The starting design is a 69-residue, four-helix minibinder against the RNA 2',3'-cyclic phosphodiesterase from Fulvivirga.

Target sequence: MKDLDLYFIAIIPPNPIKEVAQQWKEYFSEKYNSKAALKSPPHITLHMPFKWKEEKENRIFEALEKTASSSYTFDLVMNGFGAFEPRVIYMALNKPEGLSLLYKHLATVMKKELNIFNSDYKNRGYHPHLTVAFRDLKKAKFAEAWSEFQEKEYEANFKVHHFHLLKHNGKNWENYKAFELIQ

Starting design: MKKTLKDFLTEEEIKLLKKVAKEFGLDEELTEKVAVKMFEKNPGVGLFTFLHHYGGATNEDLKDVYEDF

Predicted complex (target, then binder):
Amino acid sequence: MKDLDLYFIAIIPPNPIKEVAQQWKEYFSEKYNSKAALKSPPHITLHMPFKWKEEKENRIFEALEKTASSSYTFDLVMNGFGAFEPRVIYMALNKPEGLSLLYKHLATVMKKELNIFNSDYKNRGYHPHLTVAFRDLKKAKFAEAWSEFQEKEYEANFKVHHFHLLKHNGKNWENYKAFELIQ
Amino acid sequence: MKKTLKDFLTEEEIKLLKKVAKEFGLDEELTEKVAVKMFEKNPGVGLFTFLHHYGGATNEDLKDVYEDF
Repeated sequence: MKDLDLYFIAIIPPNPIKEVAQQWKEYFSEKYNSKAALKSPPHITLHMPFKWKEEKENRIFEALEKTASSSYTFDLVMNGFGAFEPRVIYMALNKPEGLSLLYKHLATVMKKELNIFNSDYKNRGYHPHLTVAFRDLKKAKFAEAWSEFQEKEYEANFKVHHFHLLKHNGKNWENYKAFELIQ
Repeated sequence: MKKTLKDFLTEEEIKLLKKVAKEFGLDEELTEKVAVKMFEKNPGVGLFTFLHHYGGATNEDLKDVYEDF
């Protein structure tokens, strides 16, 4: 058996935004029977999932510290909800320059130091969002949910001070380690 | 006629998609079909969003999702 663990890298919003997002994820579980989003804390993905040797986990920490120590804080604005057909509903947000710089720098460092590739080259297909339902939101429930959420309003703003390494424990994603951006 | 990955992704992105599919044990043809459908239905969405939502899926998950497109 190989000693590979599963990770991804994301921004986790602060409270009260985190609490609101968690409540929407629970709402989708209760009303629309979509539970997949409950396997992770509320998050905005920066780097897609990857496998890595647990015994070499320090190499991940070093790469992420290098990324964080050369990346500045920035504001994120959340505004309403969006969908990706056929099964994804998400809390929508903007893409400020600071966010674009962070995920480009992260992708560069991860590729250079760990030979791990992220999908978003040159910011061409990166659409940052906070997923509240996906994968198990079946067609009929998606249609009902989207009719409810399409015009639903939510506005919030927060400053991003950290990003996080998440680690899969075999059942759920855990917020594993935070990396602080520079002021 | 029928759209393929090349209509939506660069050659480098296609290589990455295939690498990730293999790493997670996903059927290549099924993965391509799901990805193309997602890109068709959601203009402006690319490889990142696909891998974010489906990179950890099973083949059963992909078959199930494909039916809903």

Binder helix 3 sets H52 against target H43 and T45, and H53 among target F84, V88, H129 and F134. Helix 1 covers target M48 and F117, while acidic helix 4 faces target R87, R135, K138 and K139. All structures and binding changes here are computed, not measured. Each candidate edits the reference, the best binder so far.

## Candidate 1

F8Y and E23N alter peripheral residues, while D68N neutralizes an aspartate paired with target R87 and resting on target P86 and K139. Predicted affinity falls sharply. N68 only grazes the surface and binder V65 leaves target P86, suggesting that helix 4 loosens.

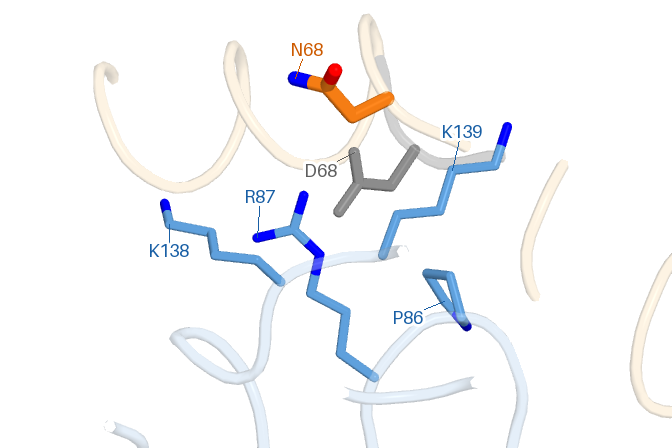
D68N beside target P86, R87 and K139, with the old side chain gray, the new one orange and target residues blue. Here and below, any dashes link polar atoms that lie close in one sampled model; the discussion ignores those that don't recur across predictions.

## Candidate 2

L16F enlarges a leucine lying on target M48, F117 and S119, alongside K19F near target F117 and D68P at the salt bridge to target R87. The set is predicted to be very harmful. No reliable pose emerges; proline may distort helix 4.

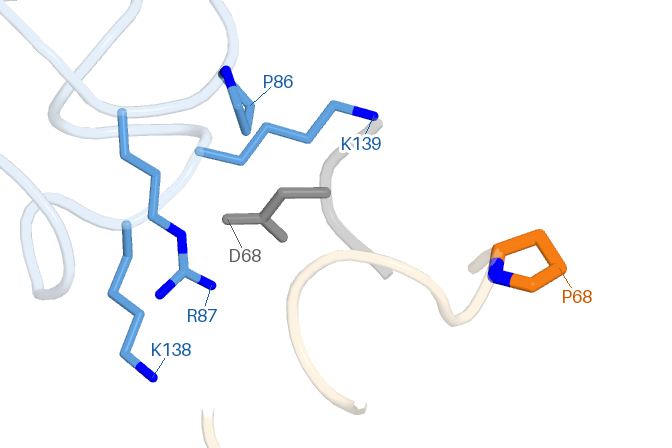
D68P laid onto the earlier design's pose, near target P86, R87 and K139.

## Candidate 3

L16Y comes with F48Y, at a ring touching target T45, L46 and Y126, and H53F, at a histidine hydrogen-bonded to target H129 and T131. Predicted affinity is essentially unchanged, and the reference stays. F53 keeps the hydrophobic contacts without those bonds, while Y48 hydrogen-bonds to target T45, so gains may offset losses.

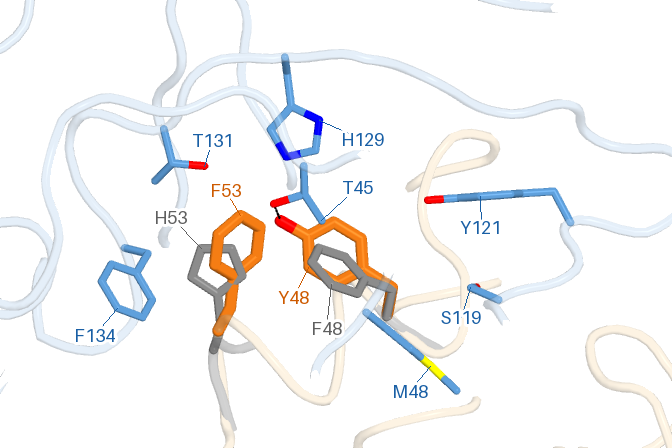
F48Y and H53F near target T45, H129 and F134, with the old binder laid onto the new pose.

## Candidate 4

L16M and L51V change residues covering target M48, joined by E23P near target K51 and F69Y on target P86. Predicted affinity falls. M16 misses target S119, and binder G44 loses its backbone bond to target H127. Proline may also strain helix 1.

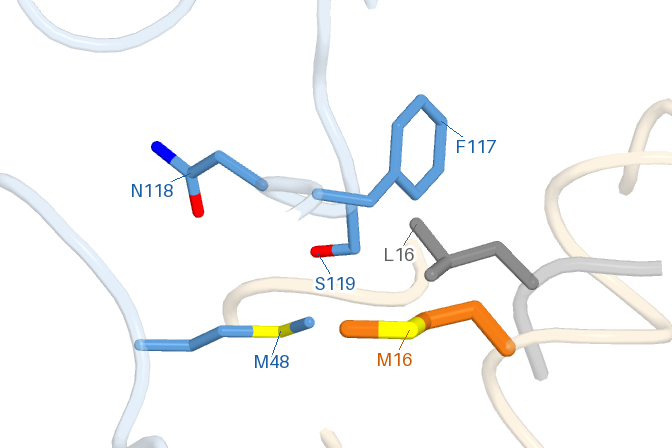
L16M beside target M48, F117 and S119.

## Candidate 5

T49G removes a side chain resting on target F84, together with peripheral T10D, F48Y by target T45, and V65F on target P86 and R87. The combination is predicted to be harmful. G49 has no stable contact, and F65 trades target P86 for R135. Glycine plausibly costs both packing and helix stability.

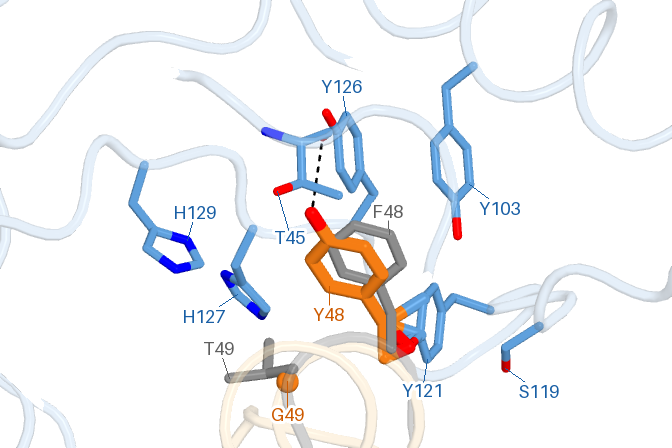
F48Y and T49G near target T45, Y103 and Y126.

## Candidate 6

V65A and D68Y replace two residues that engage target P86 and R87. Predicted affinity falls steeply, and the binder cannot be placed with confidence. Shrinking one side chain while enlarging its neighbor may spoil the fit of helix 4.

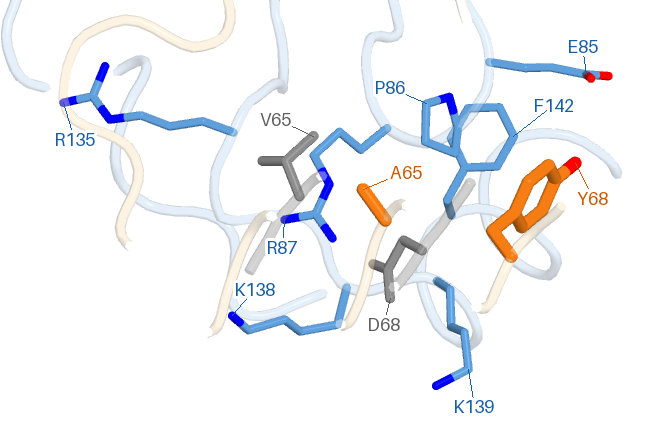
D68Y and V65A near target P86, R87 and K139.

## Candidate 7

E13R reverses a charge paired with target R124, F24V shrinks a residue on target L6 and K51, and H53Y enlarges the ring beside target H129. Predicted affinity falls. Y53 keeps the histidine's contacts and R13 pairs with target D120, but V24 disengages and binder L16 leaves target M48, suggesting a cost in helix 1.

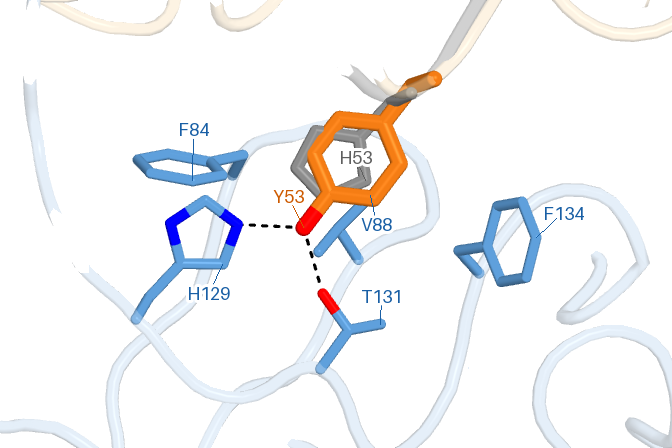
H53Y among target F84, H129, T131 and F134.

## Candidate 8

H52D replaces the histidine against target H43 and T45, and A57D an alanine just reaching target R135. Predicted affinity rises, making this the reference. D52 keeps the hydrogen bond to target T45, and D57 forms a salt bridge with target R135. Charge complementarity probably contributes, although neither edit is tested alone.

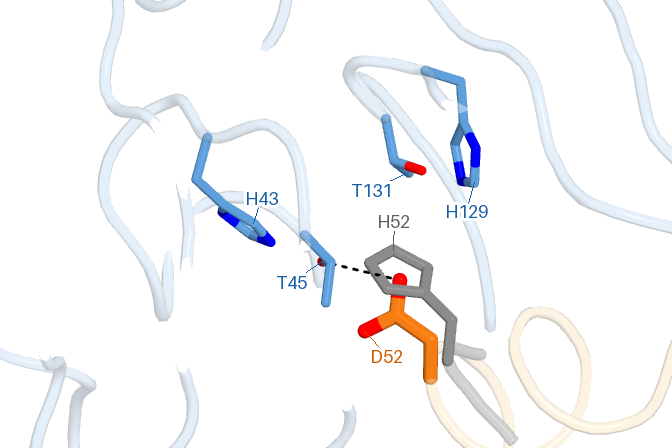
H52D beside target H43 and T45.

## Candidate 9

F48S removes a ring touching target T45, Y103 and Y126, D61E lengthens an acid near target R135, and D68Q neutralizes a partner of target R87. The set is predicted to be helpful and is carried forward. S48 hydrogen-bonds to target D120, E61 pairs with target R135, and Q68 still holds target P86 and K139. The small serine may let helix 3 settle against the target's D120 loop.

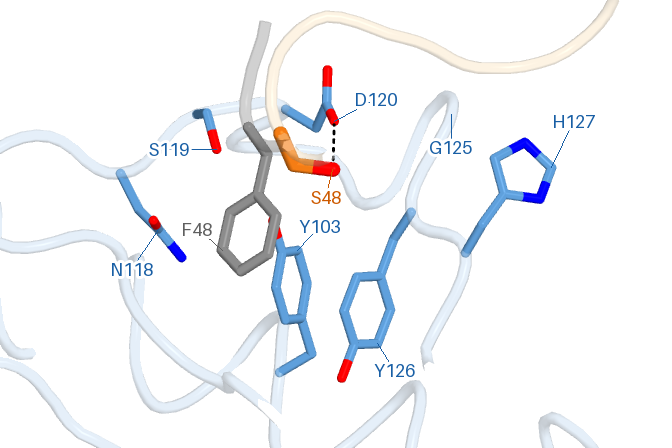
F48S near target S119, D120 and Y126.

## Candidate 10

L16W enlarges the leucine on target M48, D52N neutralizes the acid at target T45, and Y54Q replaces a ring on target R87. Predicted affinity falls sharply. W16 and N52 stay engaged, but Q54 does not, and binder L47 loses its backbone bond to target D120. Lost tyrosine packing or tryptophan's bulk could be responsible.

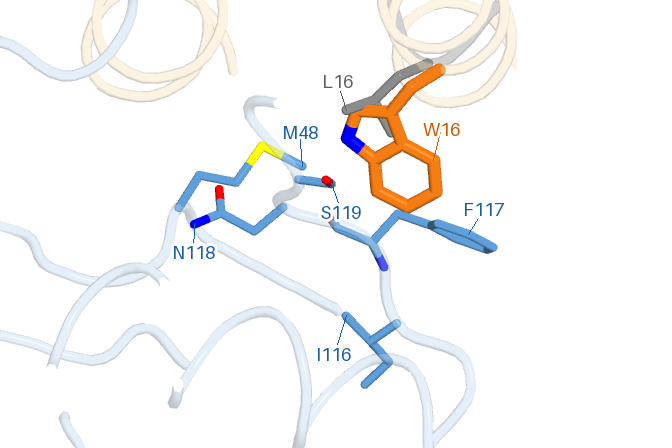
L16W beside target M48, F117 and S119.

## Candidate 11

K19L and K41Y replace lysines skimming target F117 and E85, while M38F and D52E alter residues on target F84 and T45, respectively. Predicted affinity rises, and all four edits join the reference. F38 lies against target F84, Y41 against target E85, and E52 hydrogen-bonds to target T45. Broader helix 2 packing and glutamate's longer reach may both help.

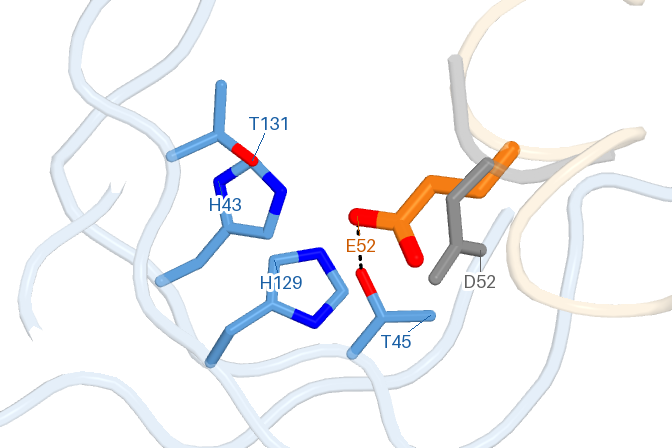
D52E near target H43, T45 and H129.

## Candidate 12

Peripheral L9Q accompanies H53V, in the pocket around target F84 and H129, and Y54D, on target R87. Together they are predicted to be very harmful. V53 reaches only target V88, and D54 makes no lasting contact. Valine probably leaves the pocket underfilled.

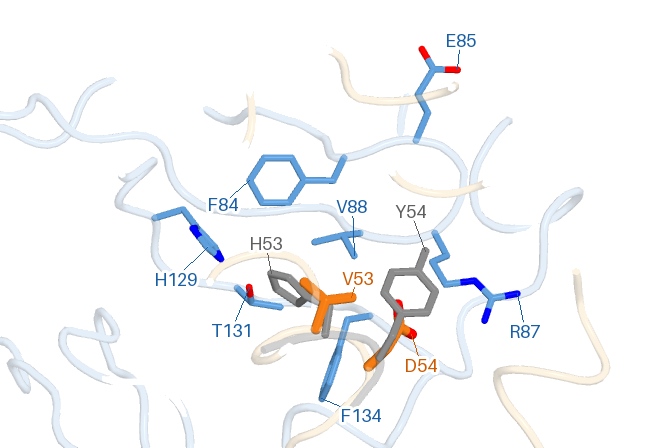
H53V and Y54D near target F84, R87, V88 and H129.

## Candidate 13

F8Y joins E13D, which shortens the partner of target R124, and L47I, on target S119. The set is predicted to be harmless but brings no gain, so the reference stays. D13 loses its salt bridge and approaches the like-charged target D120, while I47 still touches target S119. These contacts do not explain why there is no penalty.

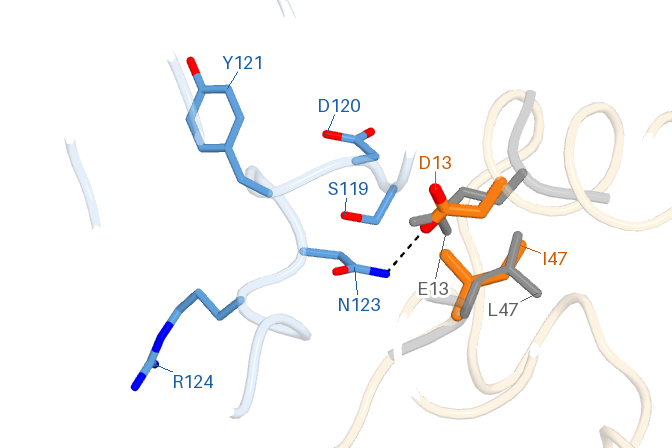
E13D and L47I near target S119, D120 and R124.

## Candidate 14

D57A removes salt bridges to target R87 and R135, and Q68D replaces an amide bonded to the backbone of target P86 and L137. V45I, on target F84, and L62I, off the interface, accompany them. Predicted affinity falls steeply. D68 pairs with target R87, but this apparently cannot offset the lost bridges and backbone bonds.

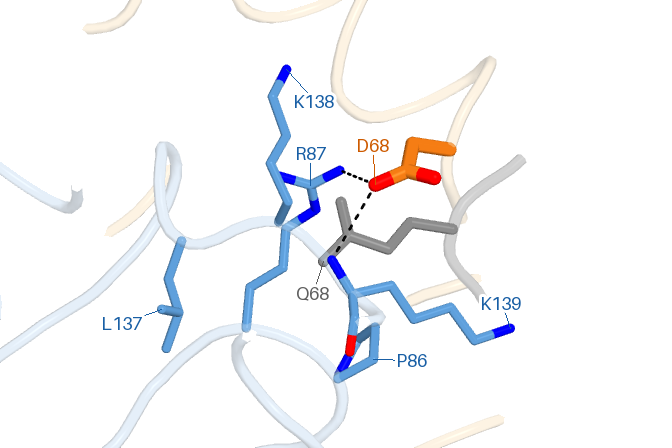
Q68D near target P86, R87, L137 and K139.

## Candidate 15

F24V trims the residue on target L6 and K51, while V65N and F69L change side chains on target P86. The combination is predicted to be harmful. L69 keeps its contact, but V24 again disengages and N65 only brushes the target, pointing to lost hydrophobic packing.

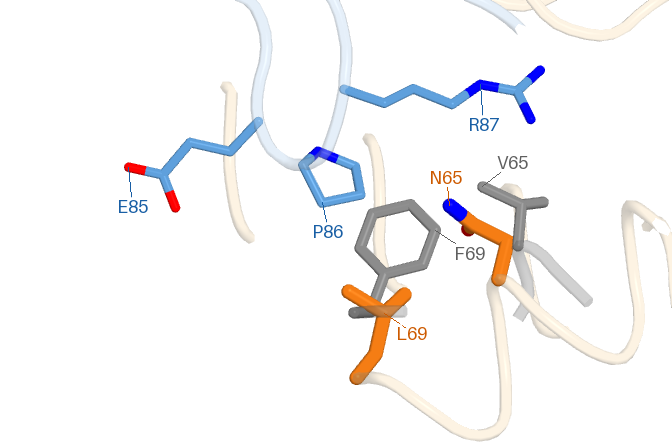
V65N and F69L beside target E85, P86 and R87.

## Candidate 16

V45Q and H53S replace residues on target F84, Y54E the ring on target R87, and Q68W the amide at target P86. Predicted affinity falls sharply. With no dependable pose, an emptied pocket at binder position 53 and crowding at 68 are only possible explanations.

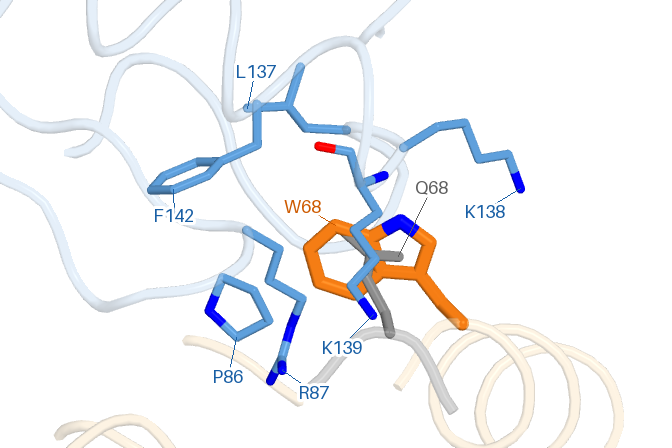
Q68W near target P86, L137 and K139.

## Candidate 17

H53F replaces the histidine bonded to target H129 and T131, and Q68D the glutamine bonded to target P86 and L137. Predicted affinity falls. F53 fills the pocket without hydrogen bonds, and target R87 pairs with binder D64 and D68 instead of D57. The new salt bridges seemingly fail to repay the lost polar contacts.

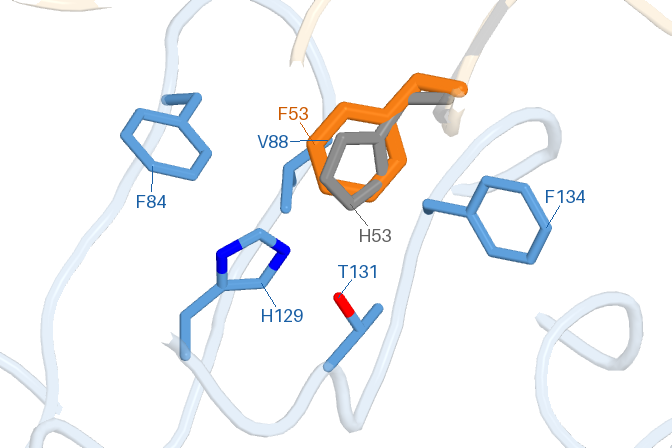
H53F among target F84, V88, H129, T131 and F134.

## Final design

Candidate 11 is the best overall, with predicted affinity far above the start. It carries K19L, M38F, K41Y, F48S, H52E, A57D, D61E and D68Q.

Final sequence: MKKTLKDFLTEEEIKLLKLVAKEFGLDEELTEKVAVKFFEYNPGVGLSTFLEHYGGDTNEELKDVYEQF

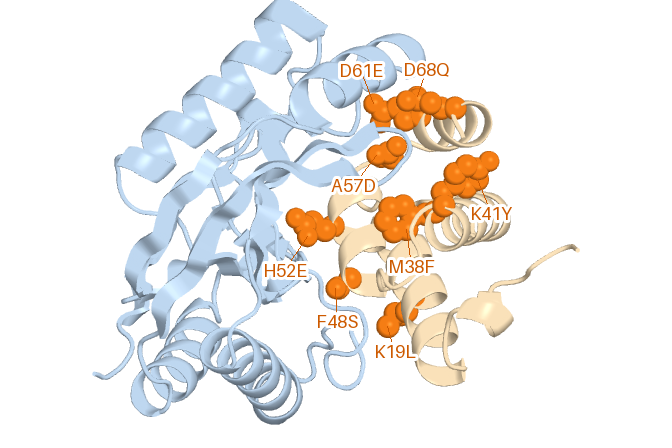
The final complex, with the target pale blue, the binder pale orange and side chains that differ from the start as orange spheres.

Because edits always come in groups, preferences at single positions are inferences. The predictions favor a binder centered on H53, whose ring fits among target F84, V88 and F134 while hydrogen-bonding to target H129 and T131. Around it, they favor a small polar S48 at target D120, E52 reaching target T45, acids at 57 and 61 facing target R135, and Q68 bonding to the target backbone. Nonpolar or aromatic side chains at binder positions 16, 24, 38, 41, 54 and 65 supply the surrounding packing.

The predictions disfavor sets that put small residues at binder positions 24 or 53, remove the ring at 54 or the acid at 57, introduce proline or glycine into a helix, or place a bulky aromatic at 68.